The starting design is a 63-residue minibinder that lays its third strand along a strand of the target, acyl-coenzyme A thioesterase THEM4 from Percomorphaceae, and rests its helix against a helical face of the same protein. All structures here are modeled, so every effect on binding is a prediction rather than a measurement.

Target sequence: MSMGGAIATMIDTVTGTHATFLSGPVMTANLNINYRRPIPLGSTVLLESSLEKKEGRKTFITCRVTSTDGSKLHTETSALFLSITASHLLGG

Starting design: MKKEEEEEIEIYFKDKGIKLRIMWNKEDKKKFKFYVTVDDEDNFSKIFEILLEALKRLKKKLA

Co-folded model of the target and the binder:
């Protein structure tokens, strides 16, 4: 897996996990990642996932990946998640 | 603040060399902080599994 692909997967999973907690089951509709700085192997990074807003079935999340002290910006992300309708889950 | 309102979990996957720490505020769940140590390119493929385990633990704490 490329480093860029691995980072995108990490961000999608982190932001998707956060969105699921906030809004229930969701699917990723859009993930827009701006890569600013490479992440060295062996480093620890901080991913700050923040709810931007919720509009109907849409949950908008931003995510910044930085060094742990916040001094180096590695990526910034805008993510859109769509709530999954559970109307067909009848075994409930 | 006068009280500690932050909670955290820490998961270490020794066979993968990955350490994950998740921090959040009990009263404000609009922001989550994930501290991820990236030790090995081969371990990037396991990040999804690690985050799913973290989600399970987080759901139990927030239930």
């Amino acid at each position: 897996m490329s480093m860029g692909g691995a980072i995108a997967t990490m961000i999608d999973t982190v932001t998707g996990t956060h969105a699921t907690f906030l809004s229930g089951p969701v699917m990723t509709a859009n993930l827009n990642i701006n890569y600013r700085r490479p992440i060295p192997l062996g480093s620890t990074v901080l991913l700050e996932s923040s709810l931007e807003k919720k509009e109907g079935r849409k949950t908008f999340i931003t995510c910044r990946v930085t060094s742990t002290d916040g001094s180096k910006l590695h990526t910034e992300t805008s993510a859109l998640f769509l709530s999954i309708t559970a109307s067909h889950l009848l075994g409930g | 603040m006068k009280k500690e309102e932050e909670e955290e979990i820490e998961i270490y996957f020794k066979d993968k060399g990955i350490k994950l720490r998740i921090m959040w505020n009990k009263e404000d769940k609009k922001k989550f902080k994930f501290y991820v140590t990236v030790d090995d390119e081969d371990n990037f493929s396991k990040i999804f599994e690690i985050l799913l385990e973290a989600l399970k633990r987080l759901k139990k704490k927030l239930a």

Binder K30, F32, F34, V36 and V38 form backbone hydrogen bonds with target L51, S49, L47, V45 and G42, respectively. On the binder's helix, F44, I47, F48, L51, L55 and L62 cover a largely nonpolar stripe from target M3 to F21. Every change below is in the binder.

The first mutant changes V to K at position 38, F to W at 44, F to N at 48 and L to Y at 55. Originally V38 bonds to target G42, F44 touches target M3, A6 and L41, and F48 and L55 meet target T13 and T17. Binding is expected to stay about the same, so the starting design stands. K38 loses the backbone bond, while W44 reaches target M10 and Y55 target T20, perhaps offsetting the loss.

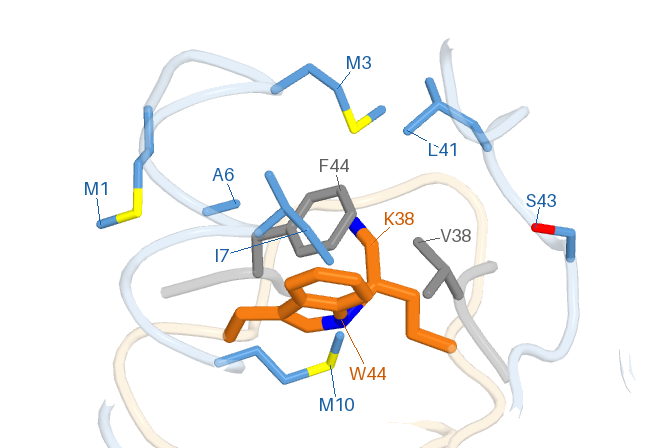
F to W at 44 and V to K at 38, with old side chains gray, new ones orange and target residues, including A6, M10 and S43, blue. Throughout, dashed lines are the polar contacts of just the one model drawn; the description keeps to bonds found in a majority of the models.

The next mutant changes F to Q at position 34, V to I at 38, E to P at 41 and L to K at 55. F34 touches target V14 and L47, and the others meet target G42, L41 and T17. The set is expected to hurt. Q34 keeps its backbone bond but stops packing against target L47, suggesting that an amide suits this greasy spot poorly.

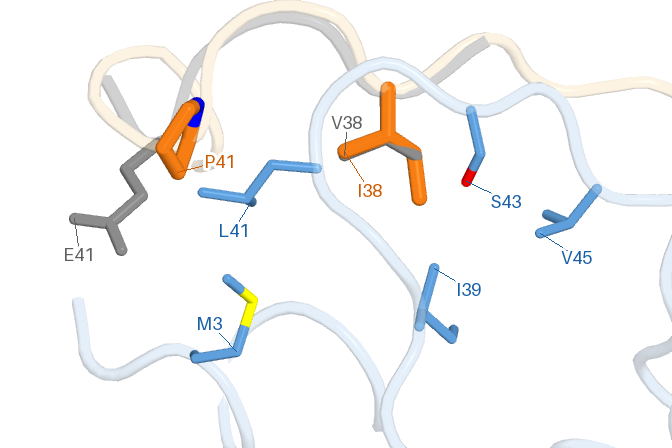
V to I at 38 and E to P at 41, near target I39, L41 and S43.

Another mutant changes K to A at position 33, F to D at 34, E to K at 41 and S to M at 45. The old residues lie against target L46, V14 and L47, L41 and, faintly, M1. These changes are expected to hurt badly, and no reliable bound arrangement emerges. Burying aspartate's charge among nonpolar side chains is a plausible cause.

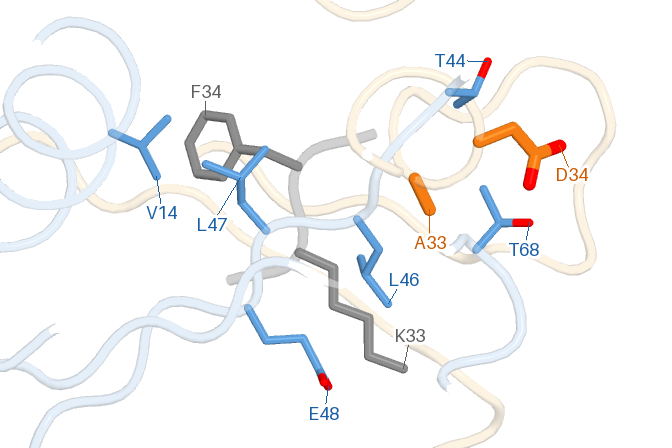
F to D at 34 and K to A at 33, laid onto the earlier pose near target V14, L46 and L47.

A single change, V to I at position 38, alters the residue bonded to target G42. No appreciable effect is expected. The backbone bond survives, as suits a similar branched side chain. Binder K31 gains a salt bridge to target E48, while binder L51 loses target V14.

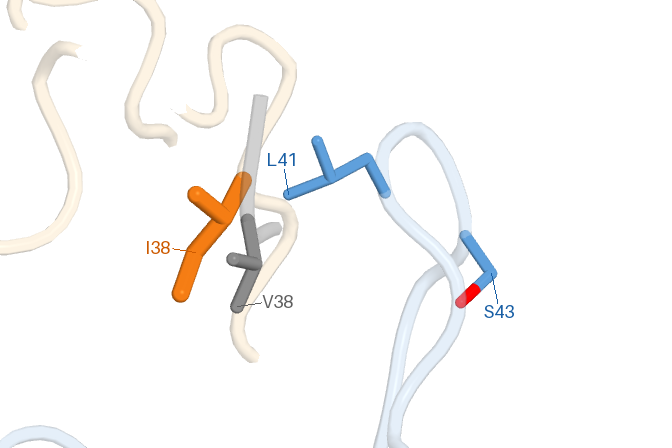
V to I at 38, beside target L41 and S43.

Next come K to P at position 29, K to R at 33, F to V at 34 and Y to F at 35. K29 contacts target H18 and F21, and the other three cover target V14, L46, L47 and T68. Predicted binding holds level, and the mutant is set aside. R33 forms a salt bridge with target E48, but P29 and V34 give up packing on target F21 and L47, so the effects may cancel.

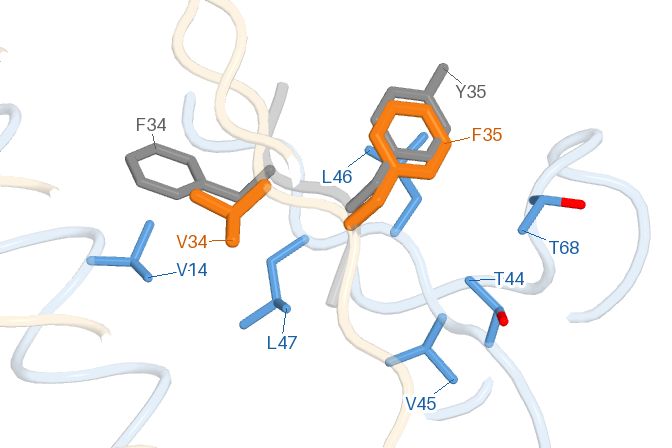
F to V at 34 and Y to F at 35, with target V14, L46, L47 and T68.

A further mutant changes Y to Q at position 35, D to E at 40, L to R at 51 and L to P at 55. Y35 touches target L46 and T68, D40 grazes target L41, and the leucines cover target T13, V14 and T17. This is expected neither to help nor to hurt. R51 finds a salt bridge to target D12 and a hydrogen bond to target T28, which may compensate for lost packing and a proline in the helix.

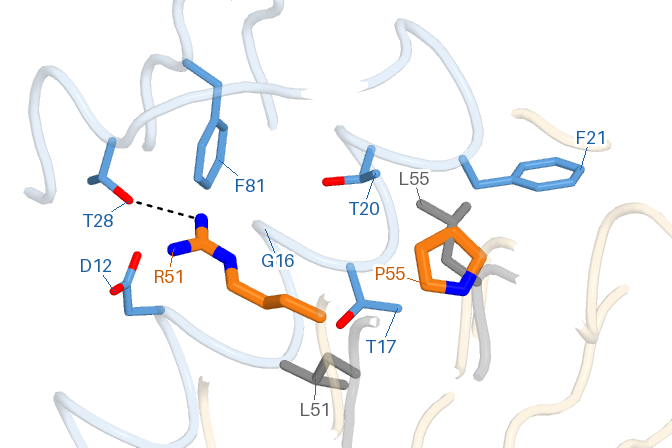
L to R at 51 and L to P at 55 near target D12, T17 and T28, with the old binder laid onto the new pose.

Still on the starting design, a mutant changes W to Y at position 24, F to M at 32, Y to F at 35 and F to L at 44. W24 has no stable contact, F32 touches target H18 and F21, Y35 target L46 and T68, and F44 target M3, A6 and L41. The combination is expected to help and becomes the best design so far. Y24 now reaches target F21, M32 and F35 preserve the old contacts, and L44 retains only target A6. Fuller cover of target F21 may contribute, though no change is tested alone.

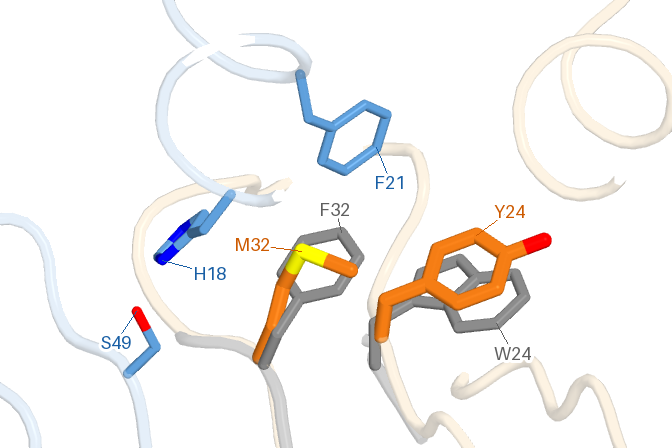
F to M at 32 and W to Y at 24, around target H18, F21 and S49.

On this new background come K to R at position 31, D to I at 40, I to V at 47 and L to K at 51. K31 touches target S50, D40 grazes target L41, and the helix pair covers target T9, M10, T13 and V14. The mutant is expected to hurt binding. Neither V47 nor K51 holds a lasting contact, so shortening one side chain and charging the other probably loosens the helix's grip.

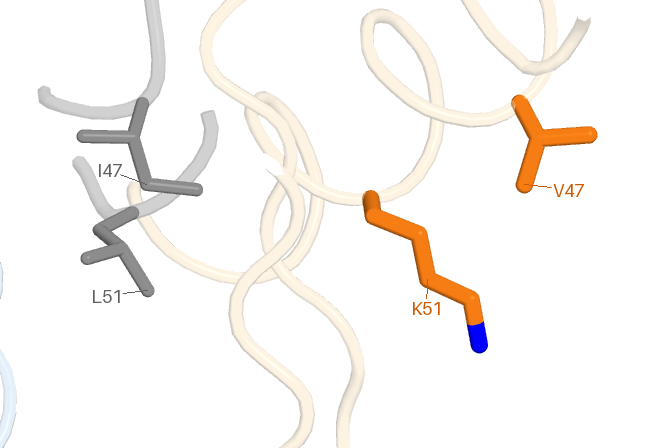
L to K at 51 and I to V at 47, with the old binder laid onto the new pose and no target residue near enough to draw.

Another mutant changes K to D at position 31, M to T at 32, F to L at 34 and I to L at 47. K31 meets target S50, M32 target H18 and F21, F34 target V14, T17 and L47, and I47 target T9 and M10. Together they are expected to hurt severely. The binder cannot be placed with confidence, leaving no contacts to explain why.

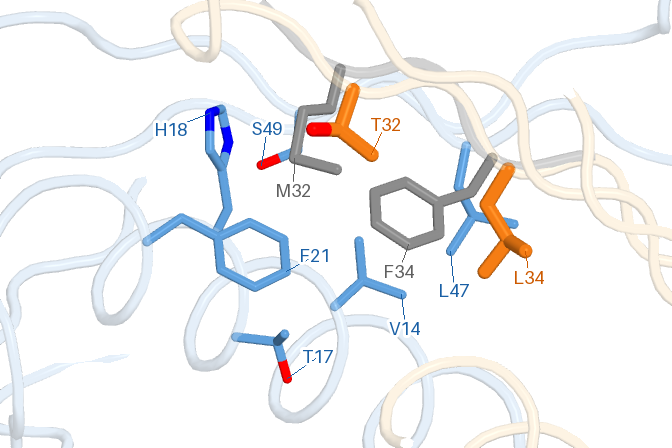
F to L at 34 and M to T at 32, near target V14, H18, F21 and L47.

The following mutant changes F to S at position 35, S to W at 45, I to N at 47 and F to Q at 48. F35 lies on target L46 and T68, and the others on target M1, T9, M10 and T13. These changes are expected to hurt. All four new residues touch the target weakly at most, probably in part because three nonpolar side chains have become polar.

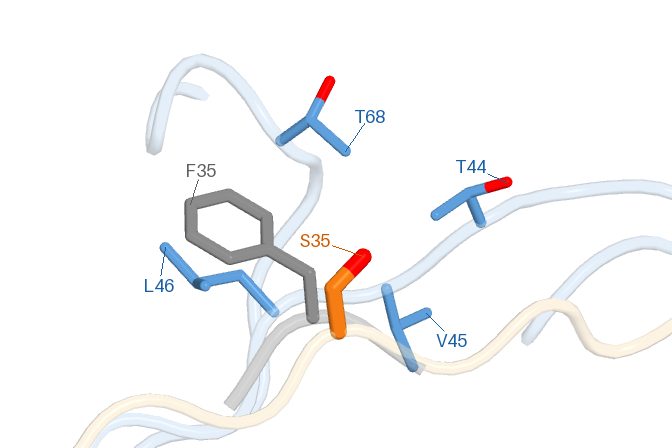
F to S at 35, beside target T44, L46 and T68.

Then come K to T at position 31, V to Y at 36, S to F at 45 and F to H at 48. V36 touches target M10 and L47, and the others target S50, M1 and T13. Little difference is expected, and the changes are not kept. Y36 retains target M10 and the backbone bond to target V45, while F45 and H48 disengage, suggesting that contacts at 45 and 48 are dispensable here.

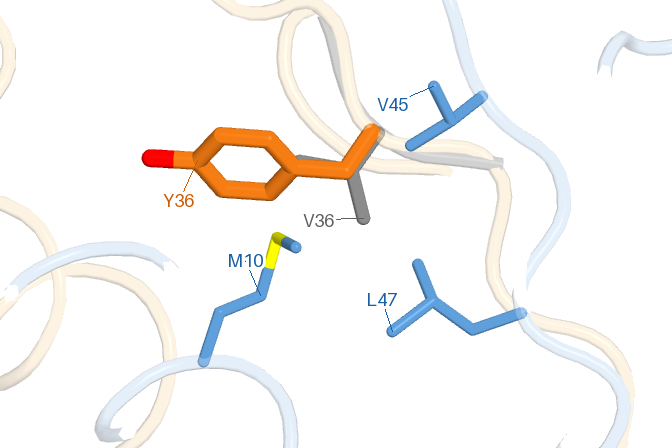
V to Y at 36, with target M10, V45 and L47.

Now F to V at position 34 is tried alone, replacing a ring that touches target V14, T17 and L47. It is expected to help and is carried forward. V34 packs only against target V14 but keeps the backbone bond to target L47, and binder K31 gains a salt bridge to target E48. Valine favors strands, and its smaller size may let the chains settle together. Its earlier appearance in a neutral mutant shows how other changes, or a different background, can hide a benefit.

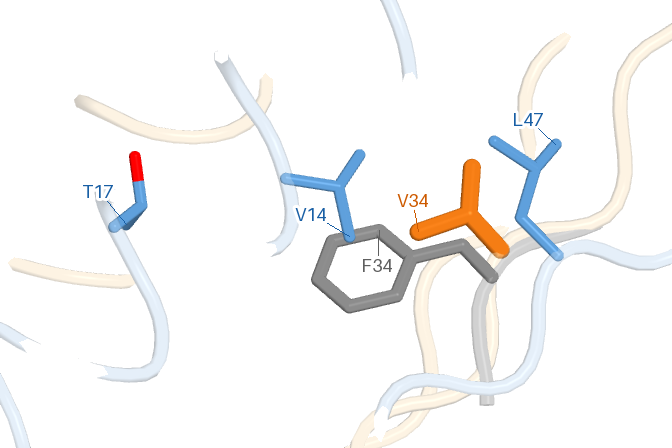
F to V at 34, among target V14, T17 and L47.

The next mutant changes K to G at position 30, D to P at 39, S to D at 45 and F to I at 48. K30 bonds to target L51, D39 grazes target L41 and G42, S45 grazes target M1, and F48 touches target T9 and T13. The set is expected to help and becomes the best design so far. G30 keeps the backbone bond, I48 meets target T9 and M10, and binder V38 adds a backbone bond to target S43. Glycine and proline may suit the loops flanking the strand.

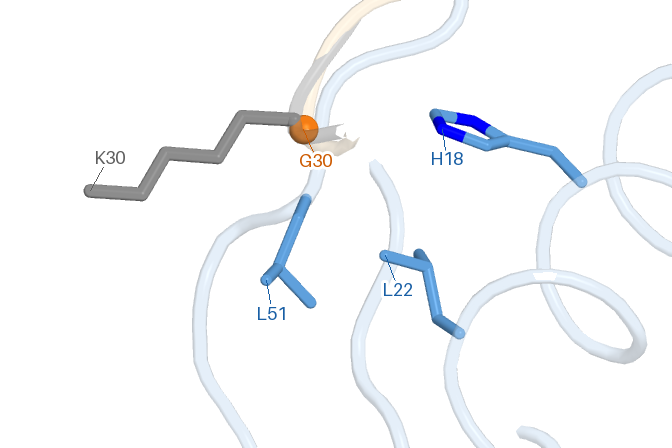
K to G at 30, near target H18, L22 and L51.

From there, a mutant changes V to T at position 36, L to Y at 51, L to F at 58 and L to A at 62. V36 bonds to target V45, binder L51 touches target M10, T13 and V14, and the other leucines meet target F21. This is expected to hurt greatly. Y51 loses target V14 and A62 falls short of target F21, so side-chain size along the helix seems to matter.

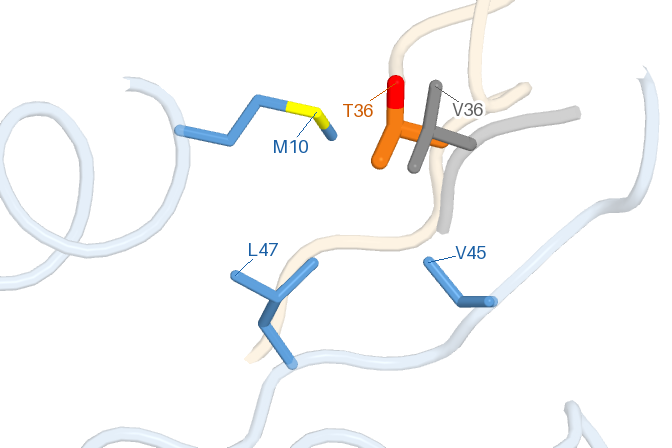
V to T at 36, beside target M10, V45 and L47.

Another changes F to Y at position 35, L to F at 51, L to E at 55 and L to Q at 58. F35 touches target L46 and T68, and the leucines span target M10 to F21. Binding is expected to suffer heavily. Y35 and Q58 keep their partners, but F51 loses target M10, and E55 leaves target T13 and T17 for T20. A bulkier, more polar helix face probably fits this stripe poorly.

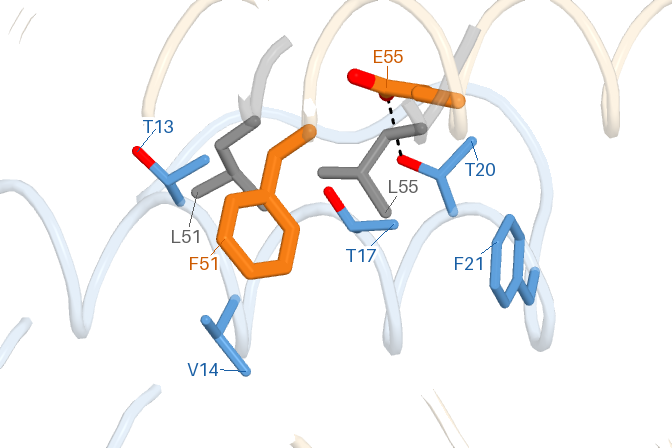
L to F at 51 and L to E at 55 near target T13, V14, T17 and T20, with the old binder laid onto the new pose.

Next are E to V at position 10, N to Y at 43, I to L at 47 and L to V at 62. E10 and N43 lack stable contacts, while I47 touches target M10 and L62 target F21. The changes are expected to help, and all four are kept. Contacts at these positions stay the same and do not explain the gain, although binder V38 now nestles against target I39 and V45.

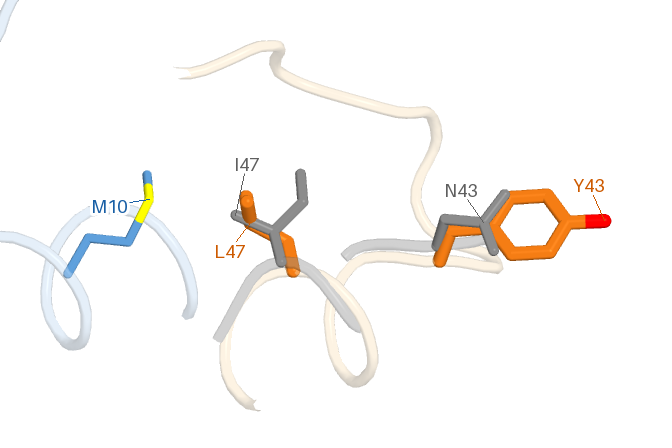
I to L at 47 and N to Y at 43, with target M10.

A further mutant changes Y to E at position 24, V to T at 34, P to E at 39 and L to F at 47. Binder Y24, V34 and L47 touch target F21, V14 and M10, while P39 grazes target M3 and L41. The combination is expected to hurt sharply. T34 and F47 keep their partners, but E24 scarcely reaches target F21, and binder V38 loses target I39, S43 and V45. Weakening both ends of the interface may be responsible.

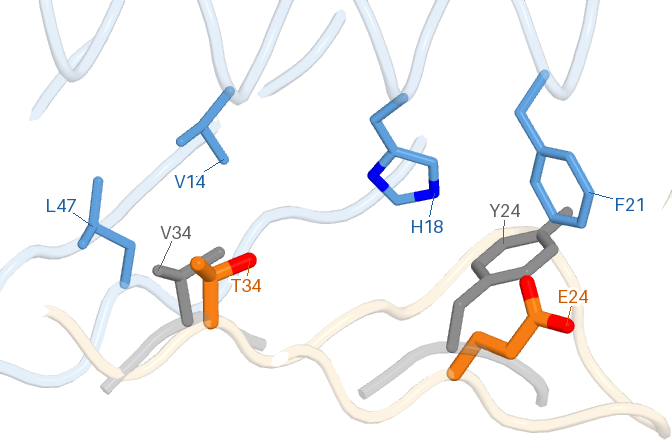
V to T at 34 and Y to E at 24, near target V14, F21 and L47.

Another mutant changes Y to R at position 24, K to F at 33, L to E at 51 and L to S at 58. Y24 and L58 touch target F21, K33 target L46 and E48, and binder L51 target M10 and V14. These changes are expected to hurt badly. No dependable complex is modeled, plausibly because charged or polar groups replace three residues that cover nonpolar surface.

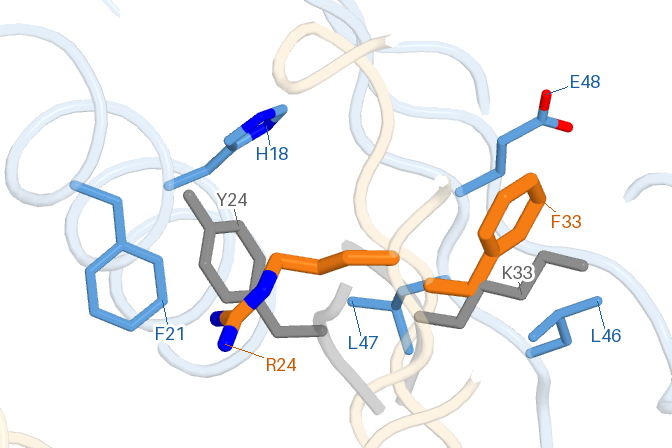
K to F at 33 and Y to R at 24, with target F21, L46 and E48.

The best design overall therefore carries V10, Y24, G30, M32, V34, F35, P39, Y43, L44, D45, L47, I48 and V62. Its interface is modeled with confidence, and it is predicted to bind far better than the starting design.

Final design: MKKEEEEEIVIYFKDKGIKLRIMYNKEDKGKMKVFVTVPDEDYLDKLIEILLEALKRLKKKVA

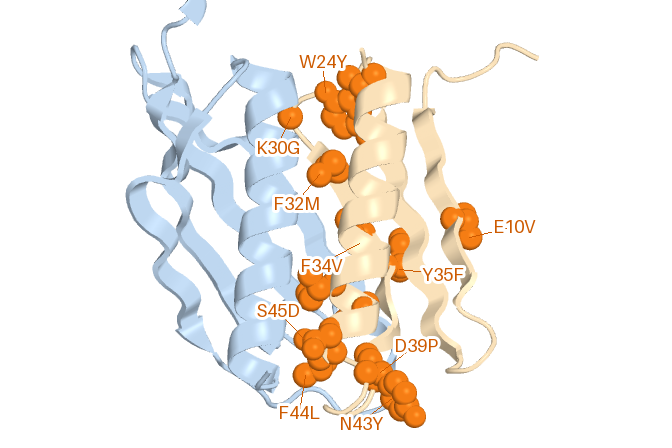
The final complex, with the target pale blue, the binder pale orange and side chains that differ from the start as orange spheres.

For this target, the predictions favor a binder whose positions 30 to 38 pair backbone to backbone with target L51 through G42. Valine at 34, facing target V14, is the only improvement isolated by a single change. An aromatic ring at 35 covers target L46 and T68, and valine at 38 fits against target M3, I39 and V45. On the binder's helix, they favor medium-sized aliphatic side chains at 44, 47, 48, 51 and 55, with binder Y24, L58 and V62 gathered around target F21.

What to avoid is less certain, because it is inferred from combined changes. The predictions disfavor polar residues at 34 and 58, charges at 24, and aromatic rings at 51. Charge at 51 also fares poorly, except where arginine finds a partner in target D12, and even that mutant brings no expected gain.